# Mutating a minibinder against a thyroglobulin type-1 domain-containing protein

The target is a thyroglobulin type-1 domain-containing protein from Euteleostomi.

Target sequence: MCPSVTRRAGTGPCSRPRTMCERWQQSLLEHYGGSPRSDQYVPQCDVEGNFTPLQCHGDSGYCWCVDESGREIQGTRSEPGSTPPCKS

Starting binder sequence: SKEKIKKIKKLLKKTKKLLKKVYEKIKDDNNTAYRHNKEDYESAIKKFEKLEKKGLSEEELERILNELEFIYRFLKREYLP

Predicted structure:
Amino acid sequence: MCPSVTRRAGTGPCSRPRTMCERWQQSLLEHYGGSPRSDQYVPQCDVEGNFTPLQCHGDSGYCWCVDESGREIQGTRSEPGSTPPCKS
Amino acid sequence: SKEKIKKIKKLLKKTKKLLKKVYEKIKDDNNTAYRHNKEDYESAIKKFEKLEKKGLSEEELERILNELEFIYRFLKREYLP
């Protein structure tokens, strides 16, 4: 029996269902053998499974801001190596 | 190789159709998963076109094929199971 207390995404028997952000991460790991390259976009998810406000395409790629609904905020894409001022 | 080129061309067609179906379901160009995978698809087209003109590296063809396979599998599983 699983209690309905605060849960995290994971592989444990009482973990919550993964979110779309987390399923995207998992799909990349499965497809590329557990080690996505450092120049790939790997979505960044918070502990609740939401997209973090800042998203980046690889270490040296461009970044952008995402709203609470998981949608890209138009006009926020930065040049490679810099980060846009996303709301906190 | 000619076999890999055929696979890439078929997958480009399948993925274009998939992107249309996914958009029709979500009706949202700014959904992050849709937007970025569509952009990766468009980038893969440009990479493939360059390789056809300058000569086809087997490694680059394999990379393009892997990218397209991910895009197709992920979008289909996520939106059109």

Every structure and every effect on binding described here is a computational prediction, not a measurement.

1. R63F is predicted to be harmless but no improvement, and the starting design remains the parent sequence. Arg63, in the binder's third helix, lies near the target's Arg37. Phenylalanine removes this pairing of positive charges and rests against Arg37, so the repulsion apparently costs little.

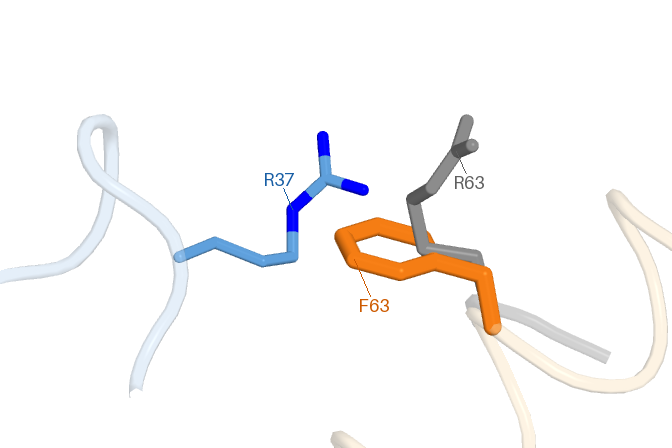
R63F beside target Arg37, with the old side chain in gray, the new one in orange and the target in blue. Here and below, any dashes link polar atoms that lie close in one sampled model; the description keeps to bonds found in a majority of the models.

2. A33V+E67D outperforms the parent sequence in silico and replaces it. In the binder's second helix, Val33 meets target Met20 and Trp24 as alanine did, but offers more nonpolar surface. In the third helix, Glu67 only grazes target Tyr32, whereas the shorter Asp67 hydrogen-bonds to it and forms a salt bridge with target Arg37. Binder Phe70 also gains contact with Tyr32. Either mutation, or both, could account for the gain.

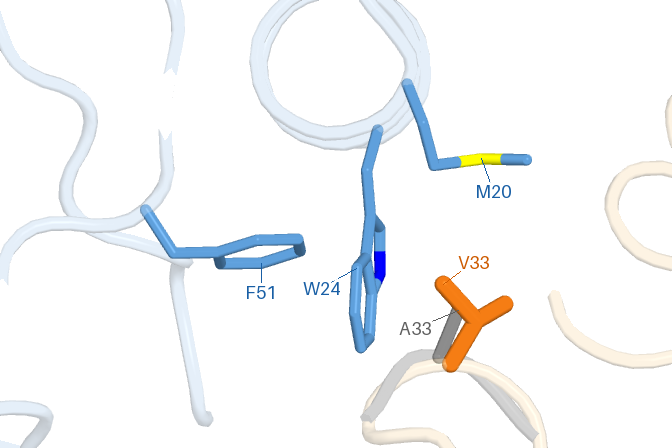
A33V with target Met20, Trp24 and Phe51.

3. R63N ranks level with the parent sequence and is not kept. The small, neutral asparagine hardly reaches target Arg37, giving up both arginine's packing and its repulsion, which may offset each other. Binder Asp67 adds a hydrogen bond to target Gln40 without evident benefit.

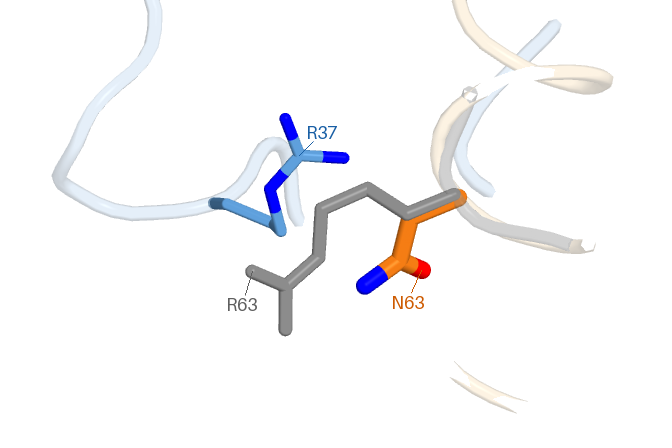
R63N beside target Arg37.

4. V33R is expected to hurt, so valine stays. Arginine still lies against target Met20 and Trp24, but brings a positive charge close to target Arg23. Binder Phe70 also loses contact with Trp24, and binder Glu78 with Met20. A compact, uncharged side chain seems better suited to this nonpolar patch with its basic neighbor.

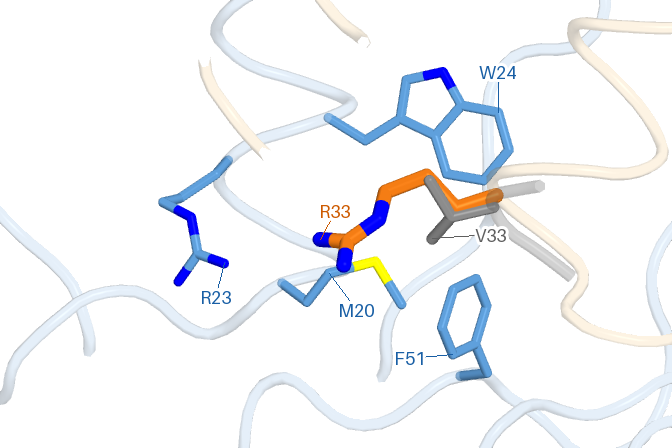
V33R with target Met20, Arg23, Trp24 and Phe51.

5. R35L ranks far lower and is discarded. Arg35, in the binder's second helix, lies along target Glu72 and forms a salt bridge with it. Leucine keeps the packing but cannot pair with the charge, a loss that probably outweighs any relief from repulsion by nearby target Arg77. Binder Thr32 also loses its contact with target Trp24 and a hydrogen bond to the backbone of target Gly70.

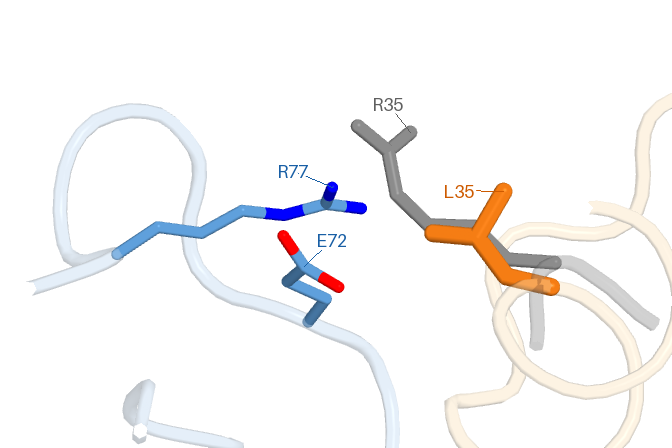
R35L with target Glu72 and Arg77.

6. T32S is superior by the score and is carried forward. In the binder's second helix, serine preserves both the main-chain and the side-chain hydrogen bonding of threonine to the backbone of target Gly70. Without the methyl group, it rests against target Phe51 instead of Trp24 and Tyr41. The smaller residue may fit more easily while keeping the useful hydroxyl.

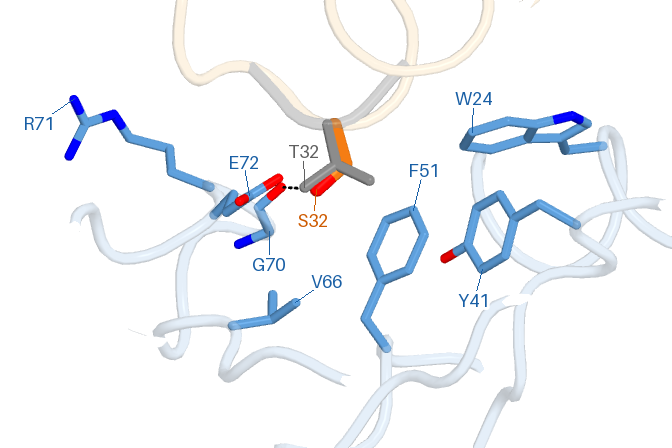
T32S among target residues including Trp24, Tyr41, Phe51 and Gly70.

7. H36I+R77N is predicted to be very harmful and is dropped. In the parent sequence, His36 of the second helix nestles among target Trp24, Tyr41 and Trp64 and hydrogen-bonds to target Glu72, while binder Arg77 hydrogen-bonds to target Ser27. The mutant cannot be placed reliably on the target. Losing a flat, polar ring from an aromatic pocket is a plausible cause, but the two mutations cannot be separated.

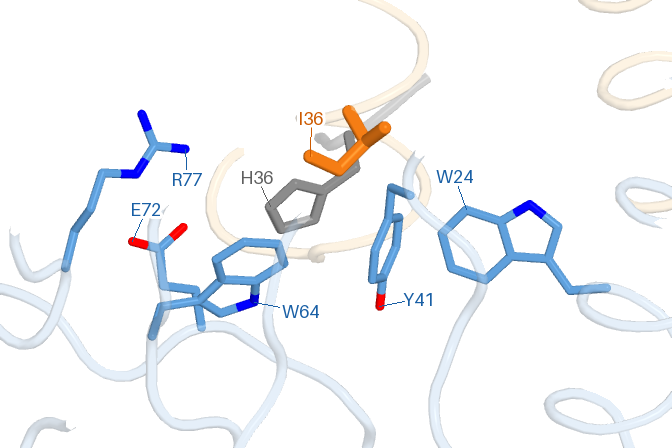
H36I with target Trp24, Tyr41, Trp64, Glu72 and Arg77.

8. R35F+E78L underperforms badly in silico and is rejected. It removes the salt bridges from binder Arg35 to target Glu72 and from binder Glu78, in the third helix, to target Arg23. No dependable complex emerges. Nonpolar side chains apparently cannot stand in for at least one of these charges.

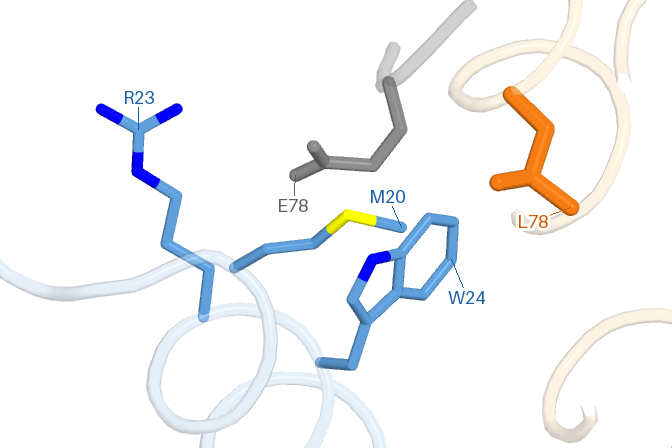
E78L with target Met20, Arg23 and Trp24.

9. K76S ranks higher, and this mutant becomes the parent sequence. Position 76 lies in the binder's third helix, where neither lysine nor serine touches the target consistently. The contacts do not explain the improvement.

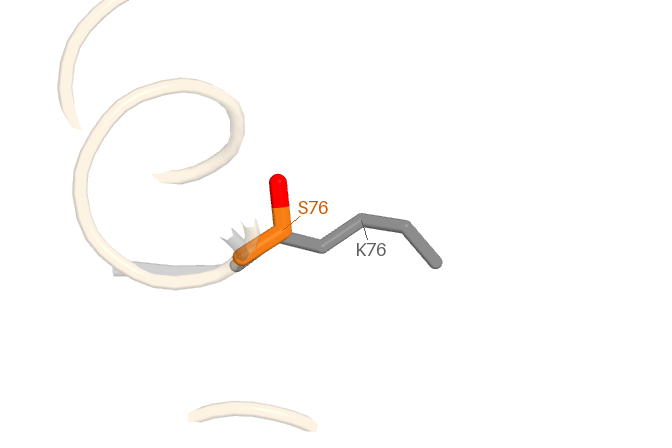
K76S, with no target residue near enough to be drawn.

10. R35A is far inferior by the score, and arginine is retained. Alanine has neither the reach nor the charge with which binder Arg35 engages target Glu72, and the modelled binding mode becomes uncertain. Since leucine also fares poorly despite preserving the packing, the salt bridge is the likely requirement.

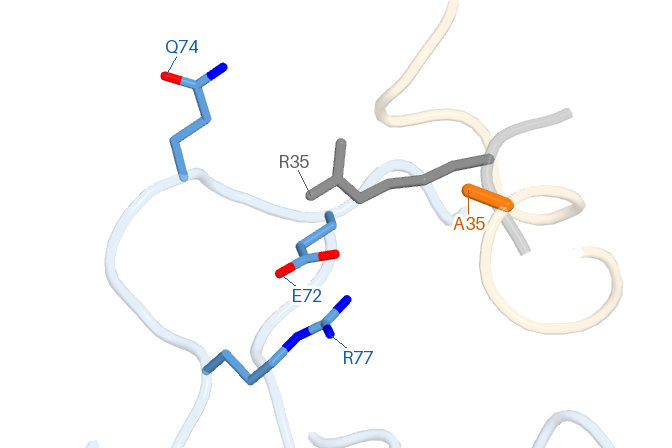
R35A with target Glu72, Gln74 and Arg77.

11. R73K leaves the ranking essentially unchanged and is not adopted. From the binder's third helix, both arginine and lysine hydrogen-bond to target His31, suggesting that either long, flexible donor serves.

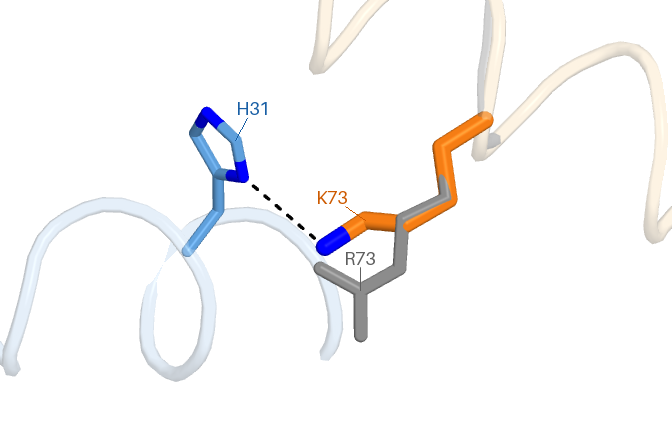
R73K beside target His31.

12. Y79F is expected neither to help nor to hurt, so the parent sequence stands. Tyr79, near the binder's C-terminus, leans on target Met20, while phenylalanine only brushes it. The hydroxyl and the closer contact both appear dispensable.

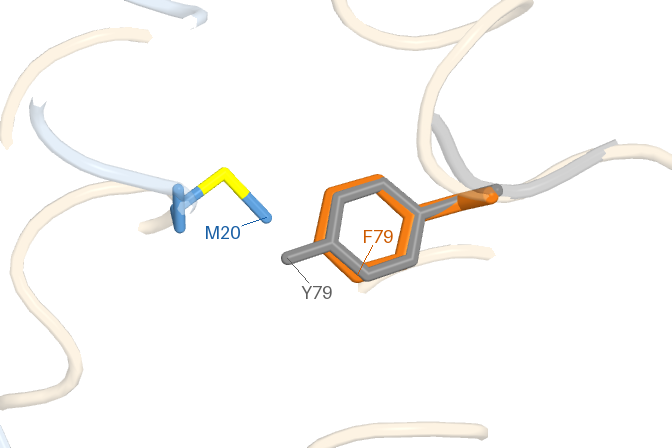
Y79F beside target Met20.

13. N37S+E78K ranks far below the parent sequence and is set aside. Binder Asn37, in the second helix, makes only glancing contact with target Trp24, whereas binder Glu78 lies against target Met20 and Arg23 and pairs with the latter's charge. The mutant has no trustworthy placement. Putting a positive lysine opposite Arg23 is the likelier cause, although N37S may contribute.

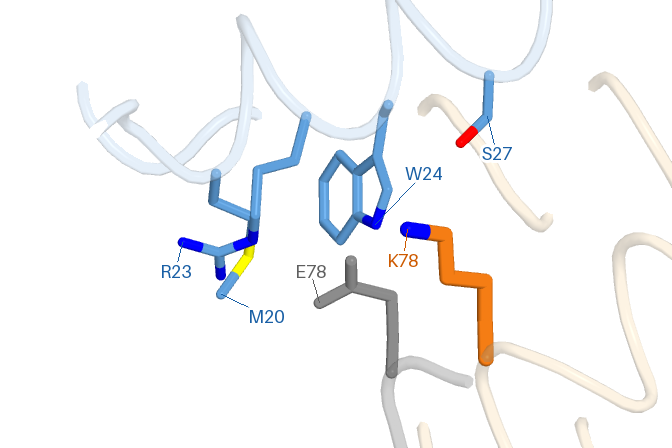
E78K with target Met20, Arg23, Trp24 and Ser27.

14. F70Y is predicted to be harmless, with no gain to carry forward. Phe70, in the binder's third helix, spreads across target Trp24, Ser27, Leu28, His31 and Tyr32. Tyrosine adds a hydrogen bond to Ser27 and loses the contact with Trp24 while keeping the rest, which looks like an even exchange.

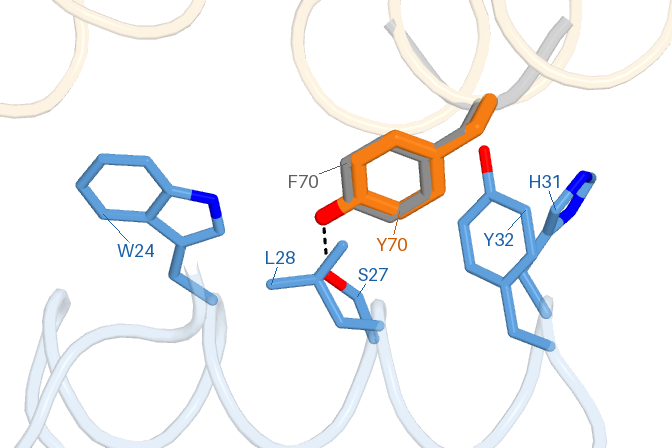
F70Y with target Trp24, Ser27, Leu28, His31 and Tyr32.

15. R63N+Y79F roughly ties with the parent sequence, which stays in place. Binder Asn63 touches target Arg37 without arginine's like charge, binder Phe79 has a looser contact with target Met20 than tyrosine does, and binder Asn66 loses a hydrogen bond to target His31. Mutations that are neutral separately are also neutral together here.

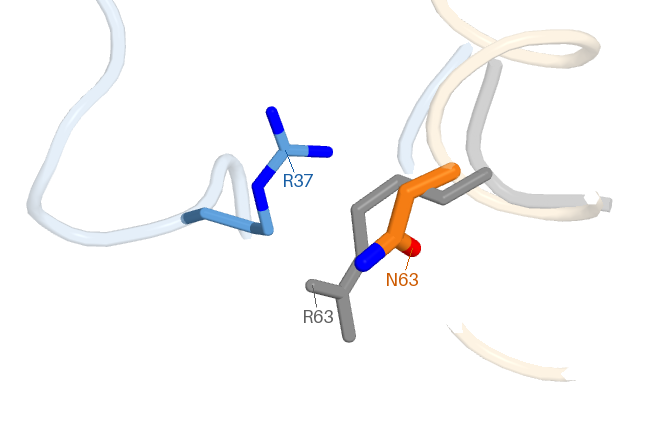
R63N next to target Arg37.

16. E78F is expected to hurt severely and is discarded. Phenylalanine could in principle suit target Met20, but it cannot reproduce the salt bridge from binder Glu78 to target Arg23, and the prediction yields no reliable complex. This single mutation shows that replacing Glu78 can be enough for a large loss. The missing negative charge, shared with the earlier leucine and lysine mutants, is the probable reason.

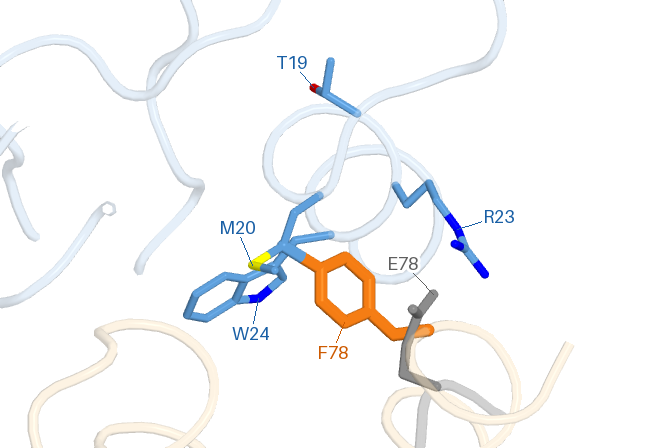
E78F with target Thr19, Met20, Arg23 and Trp24.

17. R63N, now in a parent sequence carrying Ser32 and Ser76, again makes no appreciable difference to the ranking and is not kept. Asparagine maintains contact with target Arg37 and removes the repulsion, while binder Asn66 gives up a hydrogen bond to target His31. These effects are presumably small or cancel out.

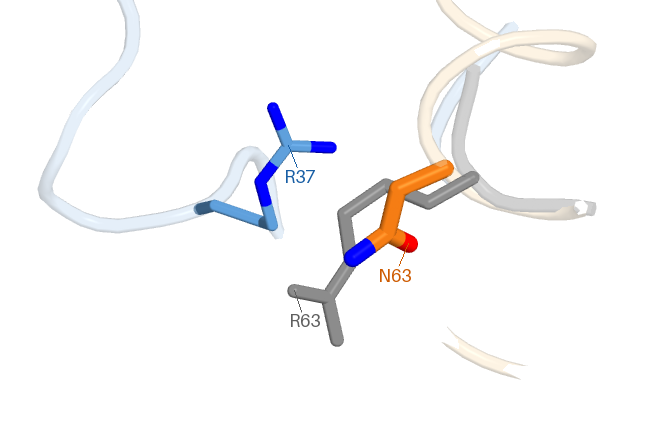
R63N shown with target Arg37.

18. N66Q performs on a par with the parent sequence in silico and is passed over. Asn66, in the binder's third helix, holds target His31 through both backbone and side-chain hydrogen bonding. The longer glutamine keeps the backbone bond and trades the other for packing against target Tyr32, apparently at no net cost.

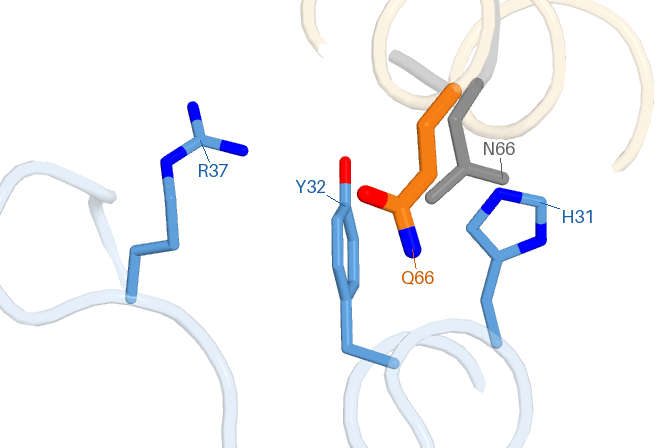
N66Q with target His31, Tyr32 and Arg37.

19. N66S is about equal by the score, so asparagine remains. Serine reproduces both kinds of hydrogen bond to target His31. Binder position 66 thus seems to accept neutral polar side chains of several lengths.

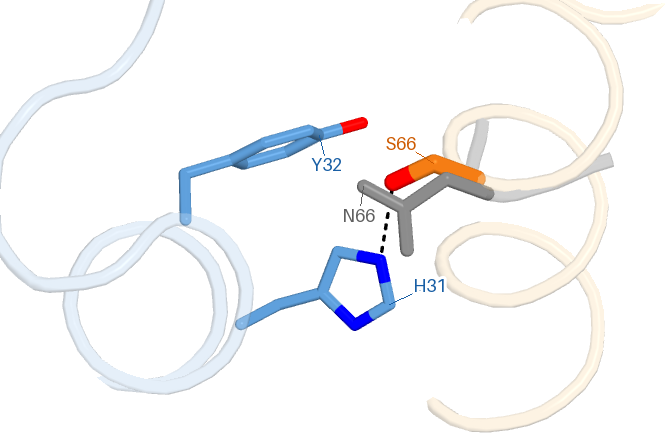
N66S with target His31 and Tyr32.

The best design overall is mutant 9, which carries T32S+A33V+E67D+K76S. It ranks far higher than the starting design, and its interface is predicted with confidence.

Final binder sequence: SKEKIKKIKKLLKKTKKLLKKVYEKIKDDNNSVYRHNKEDYESAIKKFEKLEKKGLSEEELERILNDLEFIYRFLSREYLP

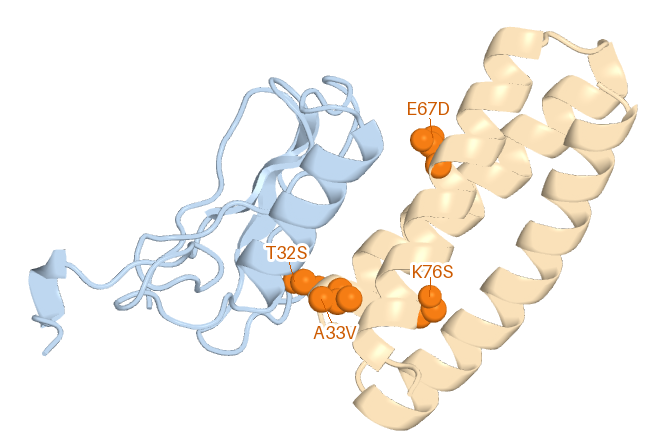
The whole final complex, with the target in pale blue, the binder in pale orange and the side chains that differ from the start as orange spheres.

The predictions favor a binder that covers the nonpolar surface around target Met20 and Trp24 and matches the charges nearby. The clearest preferences are for arginine at binder position 35, opposite target Glu72, and glutamate at binder position 78, opposite target Arg23. Every mutant lacking either ranks far lower. At binder position 32, serine is preferred to threonine as a hydroxyl donor to the backbone of target Gly70. A compact, nonpolar valine at binder position 33 and an aspartate at 67, facing target Tyr32 and Arg37, are favored as a pair. Serine at binder position 76 is also predicted to help, for no visible reason.

Rings supply much of the modelled packing. Binder His36 sits among target Trp24, Tyr41 and Trp64 and seems worth keeping, although it is changed only in a double mutant. Binder position 70 takes phenylalanine or tyrosine against the target helix. Other contacts are present in both the starting and final models but remain untested: binder Asp28, Asn30, Glu39 and Phe74 meet target Arg71, Glu72, Arg77 and Trp24, respectively. Binder positions 63, 66, 73 and 79 tolerate the substitutions tried without gaining from them.

The changes to avoid, according to the predictions, are nonpolar replacements for binder Arg35 or Glu78 and a positive charge near target Arg23, whether from binder position 33 or, probably, from 78.